Binder mutations against Microbacterium FMN reductase (NADPH)

The target is FMN reductase (NADPH) from Microbacterium: MSLRVVAVSGSLRSPSTTAALIDGILDELSPHVDIVREIVDLHPIAGDLAAALTGGGKTDAVTAALDAIAGADLLVVATPIYRGSYTGLFKEFFDLVPQDALAGTPVLLAAGGGDDQHSLAIDHQLRPLFAFFRAVSLPVGVYARTADFTDRRISGEALPAAIARAVAAALPALPRVSVP

The starting binder, which is the first reference: SPKDALAEELSEKMEKEYDEERLRKLIRVLEYAVAKTKDILLRDKSSHFLRVAREILEKGDKEEFMDNAHGFRRLLYYIAEQSPRAYEMILGMR

In silico complex, binder last:
């Protein structure tokens, strides 16, 4: 049985290093478990999110994004770090998530930014948010530094190694899968 | 496991067709889980999907039903693991 892995990108643009980080995580998962991946890019629906937050109702695109994360066997969240935290767009989306929607959902936390923000971003910004939802935040997050990318592609060996460690730590917490 | 196989069978059926009677049975399973399970995370997740299932039924929203088939499968598996009574109800959804 395939795992449905849903990834949310808090990036304000495309293409992005956040998207590359997500792809790297999903690519590392694939050798270990049969996955069906879905990526939720928030920036194309930013106007719809703002309208929903201010009483305008949810469009089909917003409803589909909310349904996707609630149905995930594994949620991957990745965001650039702006001003010491996840993007405002990332927070706006999660302000629409019903408080019970992610109960018990395994969540792999990822972020990218400057060299001096790595553990603070994951543990002090992302982890408390998903604790509110009673999600099961996985023990090892992934922090990507600017130097880990060349032309918005993962370069070097440090980030792949960090991704491998995070995925290895995540595997025991994933729902049961078929083994050949 | 028999419970894995059952959940996957139901998910595959739900991904292929909207069946109002199966959705009504799903709602009864979720109502039972919300009322009876002691596992607070499972209860809360079931409560969320109960609200979704009821909205789908009210609107006849076939696309949203299909989009949620996997999430419903995951819940049915965990509910069946925790409750022999719920497992029997889920068998009736086939």
């Amino acid at each position: 049985m395939s795992l449905r892995v849903v990834a949310v990108s808090g990036s304000l643009r495309s293409p992005s290093t956040t998207a590359a980080l997500i792809d790297g995580i999903l690519d590392e998962l694939s050798p270990h478990v049969d996955i069906v991946r879905e990526i939720v890019d928030l920036h194309p629906i930013a106007g719809d999110l703002a309208a929903a937050l201010t009483g305008g109702g949810k469009t089909d695109a917003v409803t589909a994004a909310l349904d996707a994360i609630a149905g995930a066997d594994l949620l991957v969240v990745a965001t650039p770090i702006y001003r010491g935290s996840y993007t405002g767009l990332f927070k706006e989306f999660f302000d629409l998530v019903p408080q019970d929607a992610l109960a018990g959902t395994p969540v792999l936390l990822a972020a990218g930014g400057g060299d001096d923000q790595h553990s603070l971003a994951i543990d002090h910004q992302l982890r408390p948010l998903f604790a509110f939802f009673r999600a099961v935040s996985l023990p090892v997050g992934v922090y990507a530094r600017t130097a880990d990318f060349t032309d918005r592609r993962i370069s070097g060996e440090a980030l792949p190694a960090a991704i491998a460690r995070a995925v290895a730590a995540a595997l025991p917490a994933l729902p049961r899968v078929s083994v050949p | 496991s028999p419970k894995d196989a059952l959940a996957e069978e139901l998910s595959e059926k739900m991904e292929k067709e909207y069946d109002e009677e199966r959705l009504r049975k799903l709602i009864r399973v979720l109502e039972y889980a919300v009322a009876k399970t002691k596992d607070i995370l499972l209860r809360d997740k079931s409560s969320h999907f109960l609200r979704v299932a009821r909205e789908i039924l009210e609107k006849g929203d076939k696309e949203e039903f299909m989009d949620n088939a996997h999430g419903f499968r995951r819940l049915l598996y965990y509910i069946a693991e925790q409750s022999p009574r719920a497992y029997e109800m889920i068998l009736g959804m086939r």

All structures and binding effects here are computed rather than measured, so they may be mistaken.

1. The first mutant has leucine in place of Glu8, a residue in the binder's first helix that rests against the target's Met1. Does this undermine what the reference already does well? No, predicted binding keeps pace, and the reference stays. Leu8 makes no lasting contact with the target, which suggests that the glutamate's touch on Met1 contributes little.

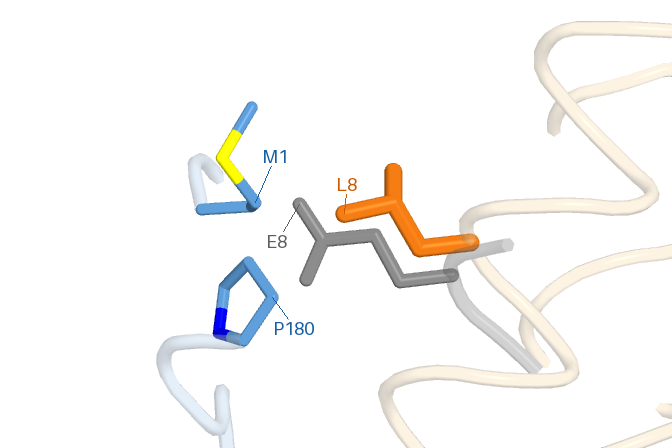
Leucine in place of Glu8, with the old side chain in gray, the new one in orange, and the target's Met1 and Pro180 in blue. These views use one predicted model apiece and draw its polar contacts as dashes; the description keeps to bonds found in a majority of the models.

2. Asp4, also in the binder's first helix, has no stable contact with the target. How is binding affected by leucine in its place? Hardly at all, by prediction. Leu4 reaches the target's Met1, but this extra hydrophobic contact seems to be worth little, and it is not kept.

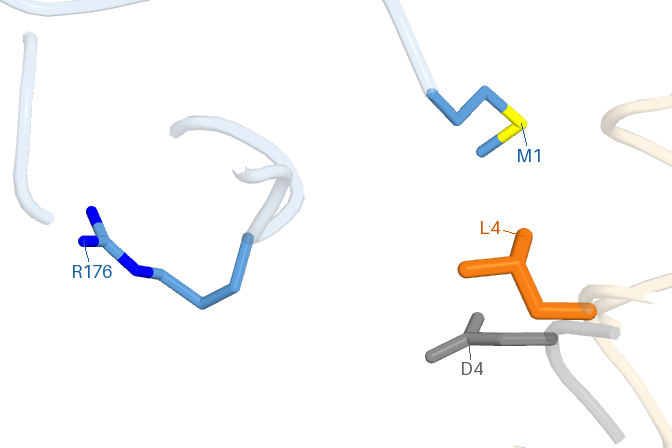
Leucine in place of Asp4, with the target's Met1 and Arg176.

3. Aspartate in place of the binder's Glu8 keeps the charge but shortens the side chain lying against the target's Met1. Can you tell whether this affects binding? It doesn't appear to in the model, so the reference stands. Asp8 only grazes Met1, while the binder's Arg74 gains a contact with Met1 and a hydrogen bond to the backbone of the target's Ser2, with no evident net benefit.

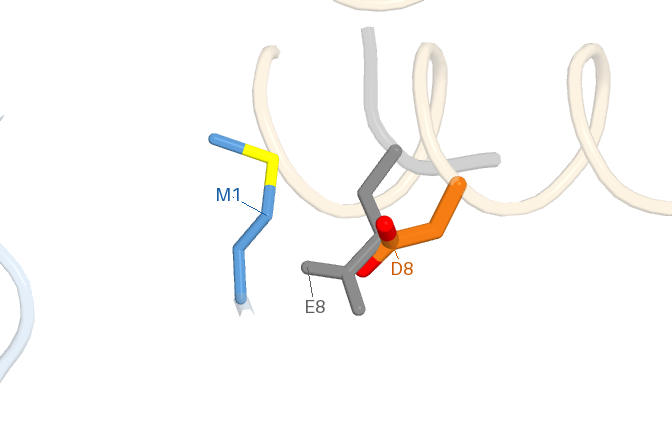
Aspartate in place of Glu8, with the target's Met1.

4. His70, in the binder's fourth helix, lies against the target's Arg4 and Asp73 and hydrogen bonds to that aspartate. Claim: asparagine in place of His70 makes a better binder. Agree or disagree? Disagree; it is predicted to bind far worse and is dropped. The mutant has no reliable placement on the target. Asparagine can also form hydrogen bonds, so the reach and flat face of the histidine ring may be what matters.

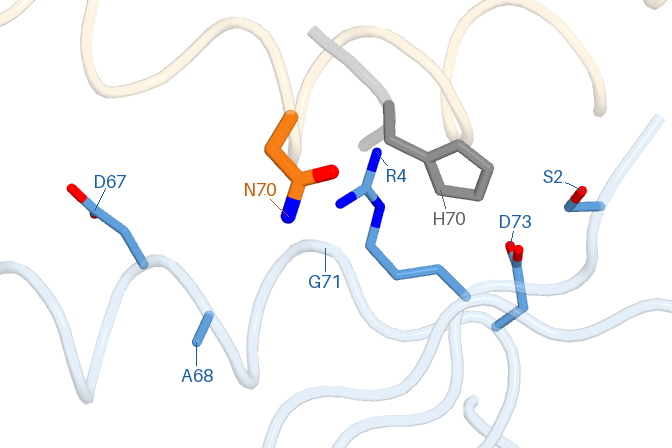
Asparagine in place of His70, with target residues including Arg4, Asp67 and Asp73.

5. Tyr78, in the binder's fourth helix, just brushes the target's Pro175. Does phenylalanine in its place undermine the reference's binding? No, it is expected to hold level, and the tyrosine stays. Phe78 settles against Pro175, as aromatic rings often do with proline, but neither the closer contact nor the missing hydroxyl seems to count for much.

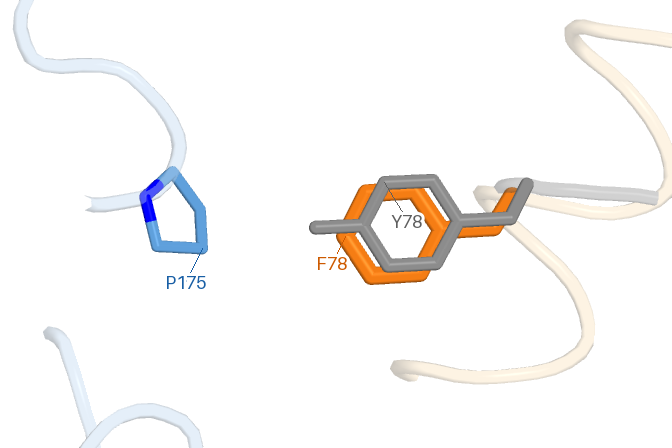
Phenylalanine in place of Tyr78, with the target's Pro175.

6. The binder's Arg74, in the fourth helix, hydrogen bonds to the backbone of the target's Ala72 and leans on neighboring Asp73. How is binding affected by proline in place of Arg74? Negatively, with a large predicted loss, and the mutant is set aside. No dependable bound arrangement emerges. Proline lacks the backbone amide hydrogen that a helix needs, so it probably distorts this stretch of the binding surface.

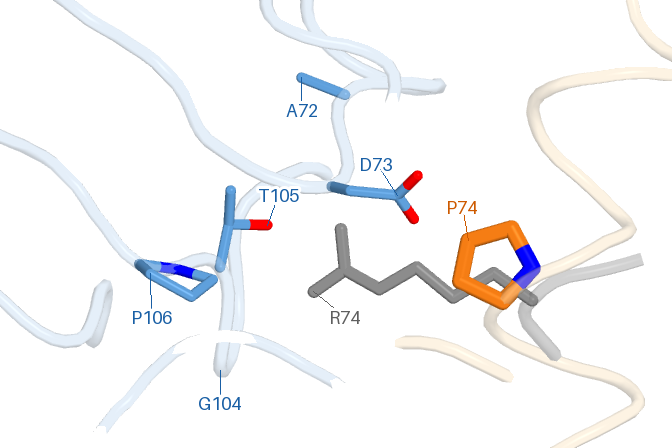
Proline in place of Arg74, with target residues including Ala72, Asp73 and Thr105.

7. Serine in place of the binder's Arg74 puts a small, uncharged residue by the target's Ala72 and Asp73. Can you tell whether binding changes? It is predicted to stay about the same, so arginine remains. Ser74 hydrogen bonds to Asp73, and the binder's Tyr78 settles onto the target's Pro175. The long, charged side chain thus seems dispensable, supporting the idea that proline's trouble lies in the backbone.

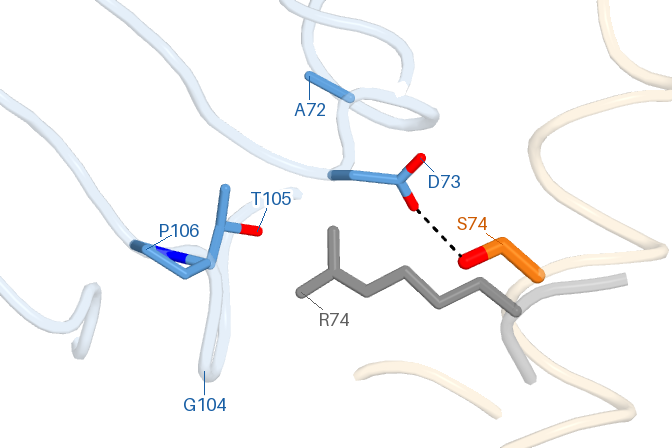
Serine in place of Arg74, with target residues including Ala72, Asp73 and Thr105.

8. Glu15, in the binder's first helix, keeps no regular contact with the target. Claim: the mutant with alanine in place of Glu15 binds better than the reference. Agree or disagree? Disagree; computed binding is far worse, and the glutamate stays. Ala15 also makes no lasting contact. Elsewhere in the binder, His70 loses its hydrogen bond to the target's Asp73, and Glu8 leaves the target's Met1 as Arg74 meets it. The effect looks indirect, and these shifts do not clearly explain its size.

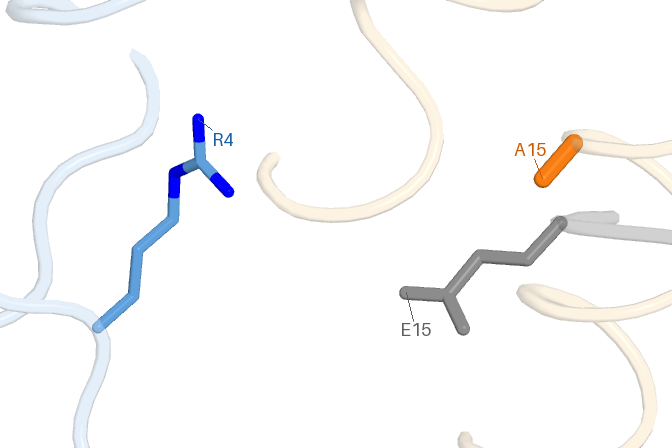
Alanine in place of Glu15, with the target's Arg4.

9. Asp44, in the binder's third helix, forms a salt bridge with the target's Arg134 while pressing against the like-charged Asp100. Does tyrosine in place of Asp44 undermine what the reference does well? Yes, predicted binding falls sharply, and the mutation is discarded. The binder can no longer be placed with confidence. A plausible reason is that a bulky, rigid ring fits poorly beside these two charged target residues.

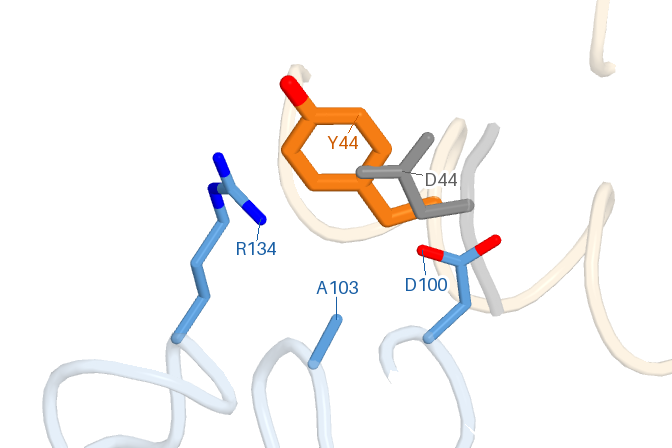
Tyrosine in place of Asp44, with the target's Asp100, Ala103 and Arg134.

10. Phenylalanine in place of the binder's Asp44 offers a ring with no hydroxyl where the aspartate meets the target's Asp100 and Arg134. How is binding affected? Negatively, by a wide predicted margin, so the reference is unchanged. Again there is no trustworthy bound structure. The matching results point to the aromatic bulk, more than tyrosine's hydroxyl, as the likely problem.

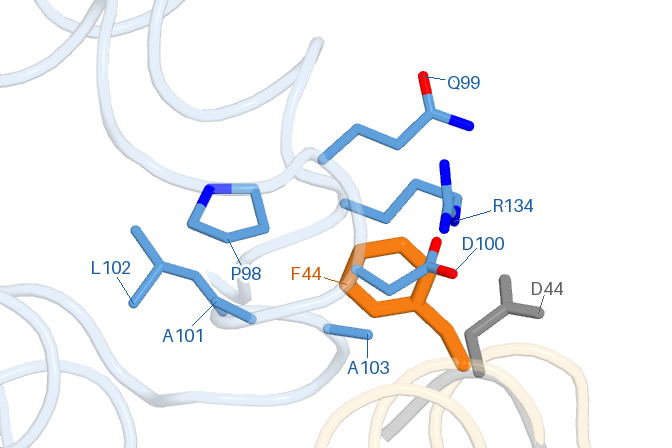
Phenylalanine in place of Asp44, overlaid on the reference's pose, with target residues including Asp100, Ala103 and Arg134.

11. The binder's Arg73, in the fourth helix, touches the target's Met1 and forms a salt bridge with the target's Asp73. Can you tell whether alanine in place of Arg73 affects binding? It seems to: predicted binding improves greatly, and this mutant becomes the reference. Ala73 gives up the salt bridge but still touches Met1. The binder's His70 and Arg74 now join it there, and Arg74 hydrogen bonds to the backbone of the target's Ser2. A small, helix-favoring residue may let this helix seat more comfortably against the start of the target chain. The new Arg74 contacts are unlikely to be the whole reason, since they also appear in mutant 3 without a gain.

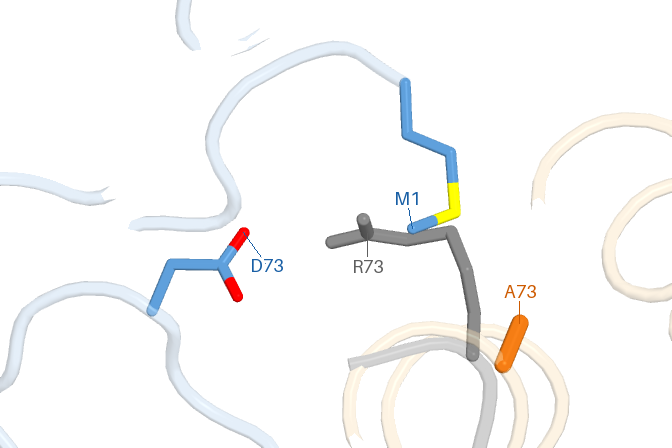
Alanine in place of Arg73, with the target's Met1 and Asp73.

12. In the new reference, Glu64 of the fourth helix lies against the target's Asp67, which shares its negative charge. Claim: arginine in place of Glu64 makes a better binder. Agree or disagree? Agree, it is predicted to bind better, and it becomes the reference, carrying both Ala73 and Arg64. Arg64 forms a salt bridge with Asp67 and rests on the target's Thr63, while the binder's Arg74 reaches the target's Pro175. Turning repulsion into attraction probably accounts for the gain.

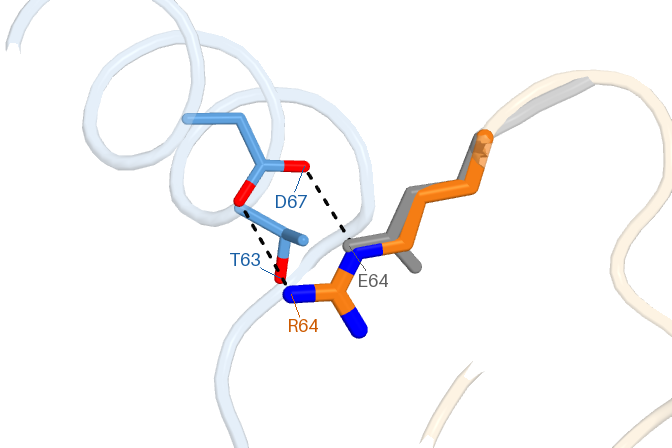
Arginine in place of Glu64, with the target's Thr63 and Asp67.

13. Leu41, in the binder's third helix, now sits against the target's Gly104 and Arg134. Does valine in place of Leu41 undermine the reference? No, modelled binding keeps pace, and leucine is retained. Val41 touches the target's Ala103 instead, and the binder's His48 picks up the target's Ala70. One modest set of contacts appears to stand in for another.

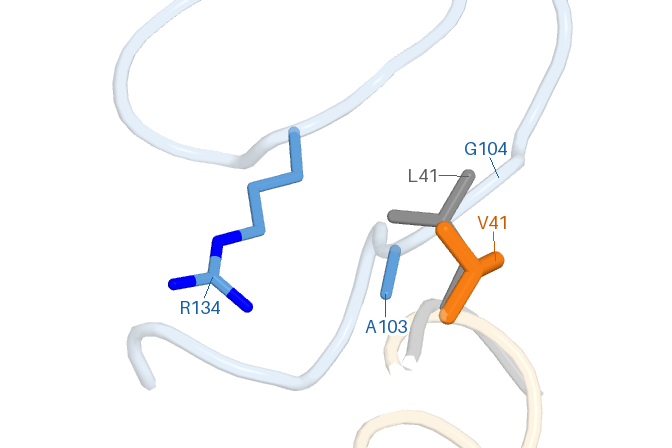
Valine in place of Leu41, with the target's Ala103, Gly104 and Arg134.

14. Leu23, in the binder's second helix, makes no sustained contact with the target. How is binding affected by valine in its place? It isn't, really, according to the prediction, and the reference stands. Val23 is likewise away from the interface, and the binder's fold presumably tolerates the smaller hydrophobic residue.

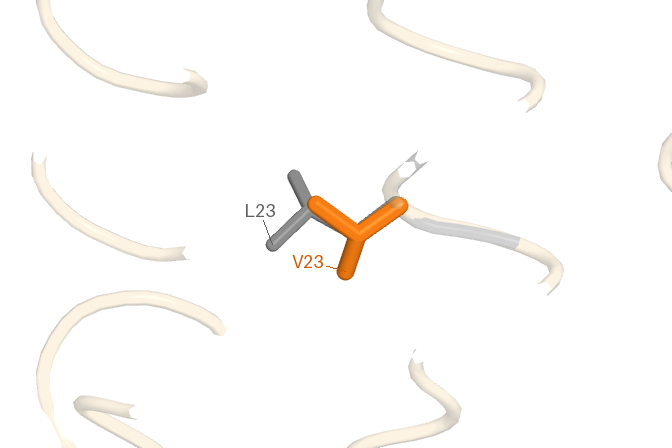
Valine in place of Leu23, with no target residue near enough to show.

15. Alanine in place of the binder's Leu41 removes most of the side chain that meets the target's Gly104 and Arg134. Can you tell whether this affects binding? It doesn't appear to in the computed result, and it is not adopted. Ala41 touches the target's Ala103, and the binder's Lys45 adds a contact with the target's Ala101. Taken with the valine mutant, this suggests that leucine's bulk is unnecessary.

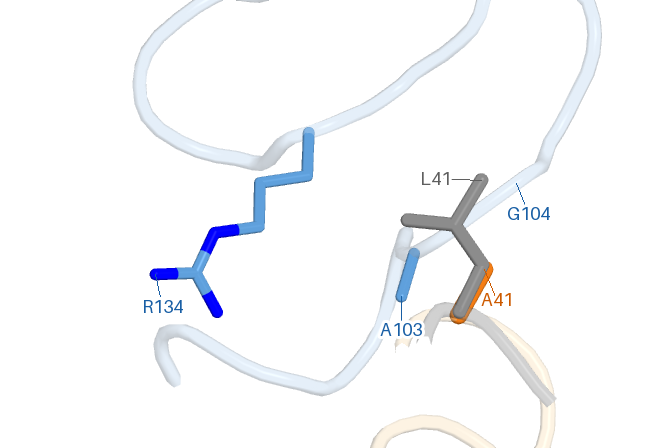
Alanine in place of Leu41, with the target's Ala103, Gly104 and Arg134.

16. The reference's Asp44 still forms its salt bridge with the target's Arg134. Claim: alanine in place of Asp44 makes a better binder. Agree or disagree? Disagree; predicted binding is about equal, so aspartate stays. Ala44 rests on the target's Asp100 and cannot bridge to Arg134. The binder's Arg51 also loses a salt bridge with Asp100, and its Arg74 leaves the target's Pro175. These charge pairs seem to add little overall, which fits bulk being the trouble with the aromatic mutants, although those come from an earlier reference.

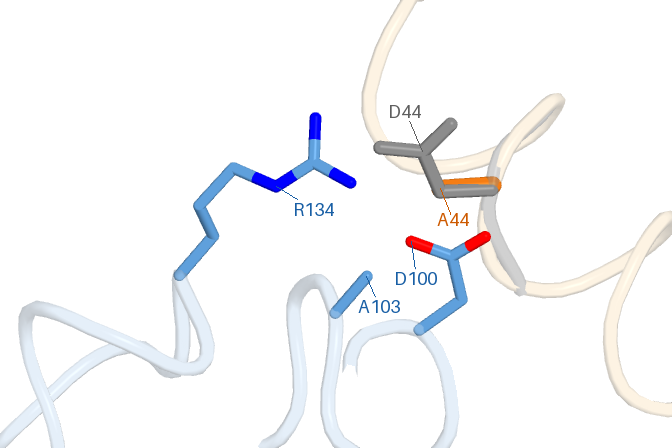
Alanine in place of Asp44, with the target's Asp100, Ala103 and Arg134.

17. Glutamate in place of the binder's Asp44 lengthens the acidic side chain paired with the target's Arg134. Does this undermine what the reference does well? No, it is expected to bind about as well, and the reference is kept. Glu44 preserves the salt bridge and also lies along Arg134. Its flexibility probably lets it fit where a rigid ring does not.

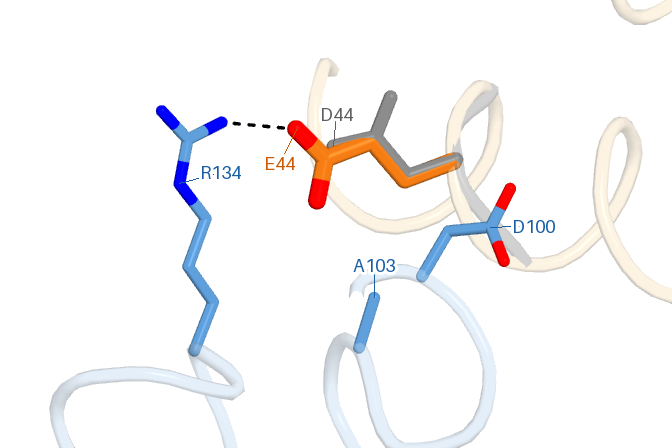
Glutamate in place of Asp44, with the target's Asp100, Ala103 and Arg134.

The best design overall is mutant 12, with alanine in place of Arg73 and arginine in place of Glu64. It is predicted to bind far better than the starting binder, and its interface is modelled with confidence.

Its sequence is: SPKDALAEELSEKMEKEYDEERLRKLIRVLEYAVAKTKDILLRDKSSHFLRVAREILEKGDKERFMDNAHGFARLLYYIAEQSPRAYEMILGMR

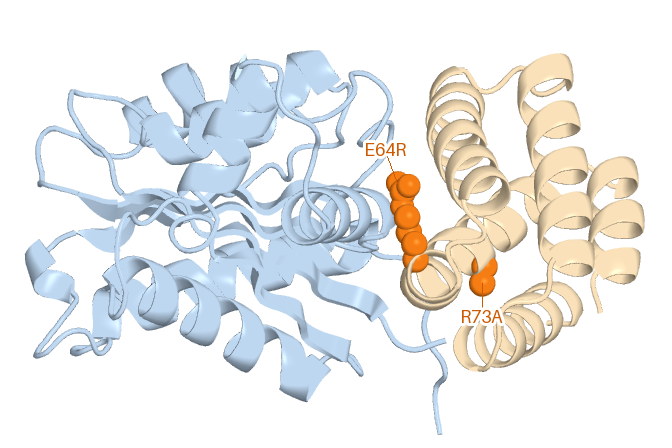
The whole final complex, with the target in pale blue, the binder in pale orange, and the side chains that differ from the start as orange spheres.

The predictions favor a binder that meets this target mainly through its third and fourth helices. On the fourth, they favor histidine at 70 against the target's Met1, Arg4 and Asp73, a small residue such as alanine at 73 beside Met1, and a positive side chain at 64 opposite the target's Asp67. The binder's Asn68 also hydrogen bonds to Asp67. On the third helix, Lys45 hydrogen bonds to the target's Thr105 and the backbone of its Ala70 and Ala101, His48 covers the target's Pro98, Asp100 and Ala101, and Phe49 rests on Ala70. No mutant alters Asn68 or these three, so their importance is inferred from contacts alone.

The predictions tolerate alanine, aspartate or glutamate at binder position 44, smaller aliphatic residues at 41 and, in the starting binder, serine at 74. Added hydrophobic character at 4, 8 or 78 brings no clear gain. They disfavor aromatic rings at 44, proline at 74, asparagine at 70 and a negative charge at 64, as well as alanine at 15, even though that position has no lasting contact with the target.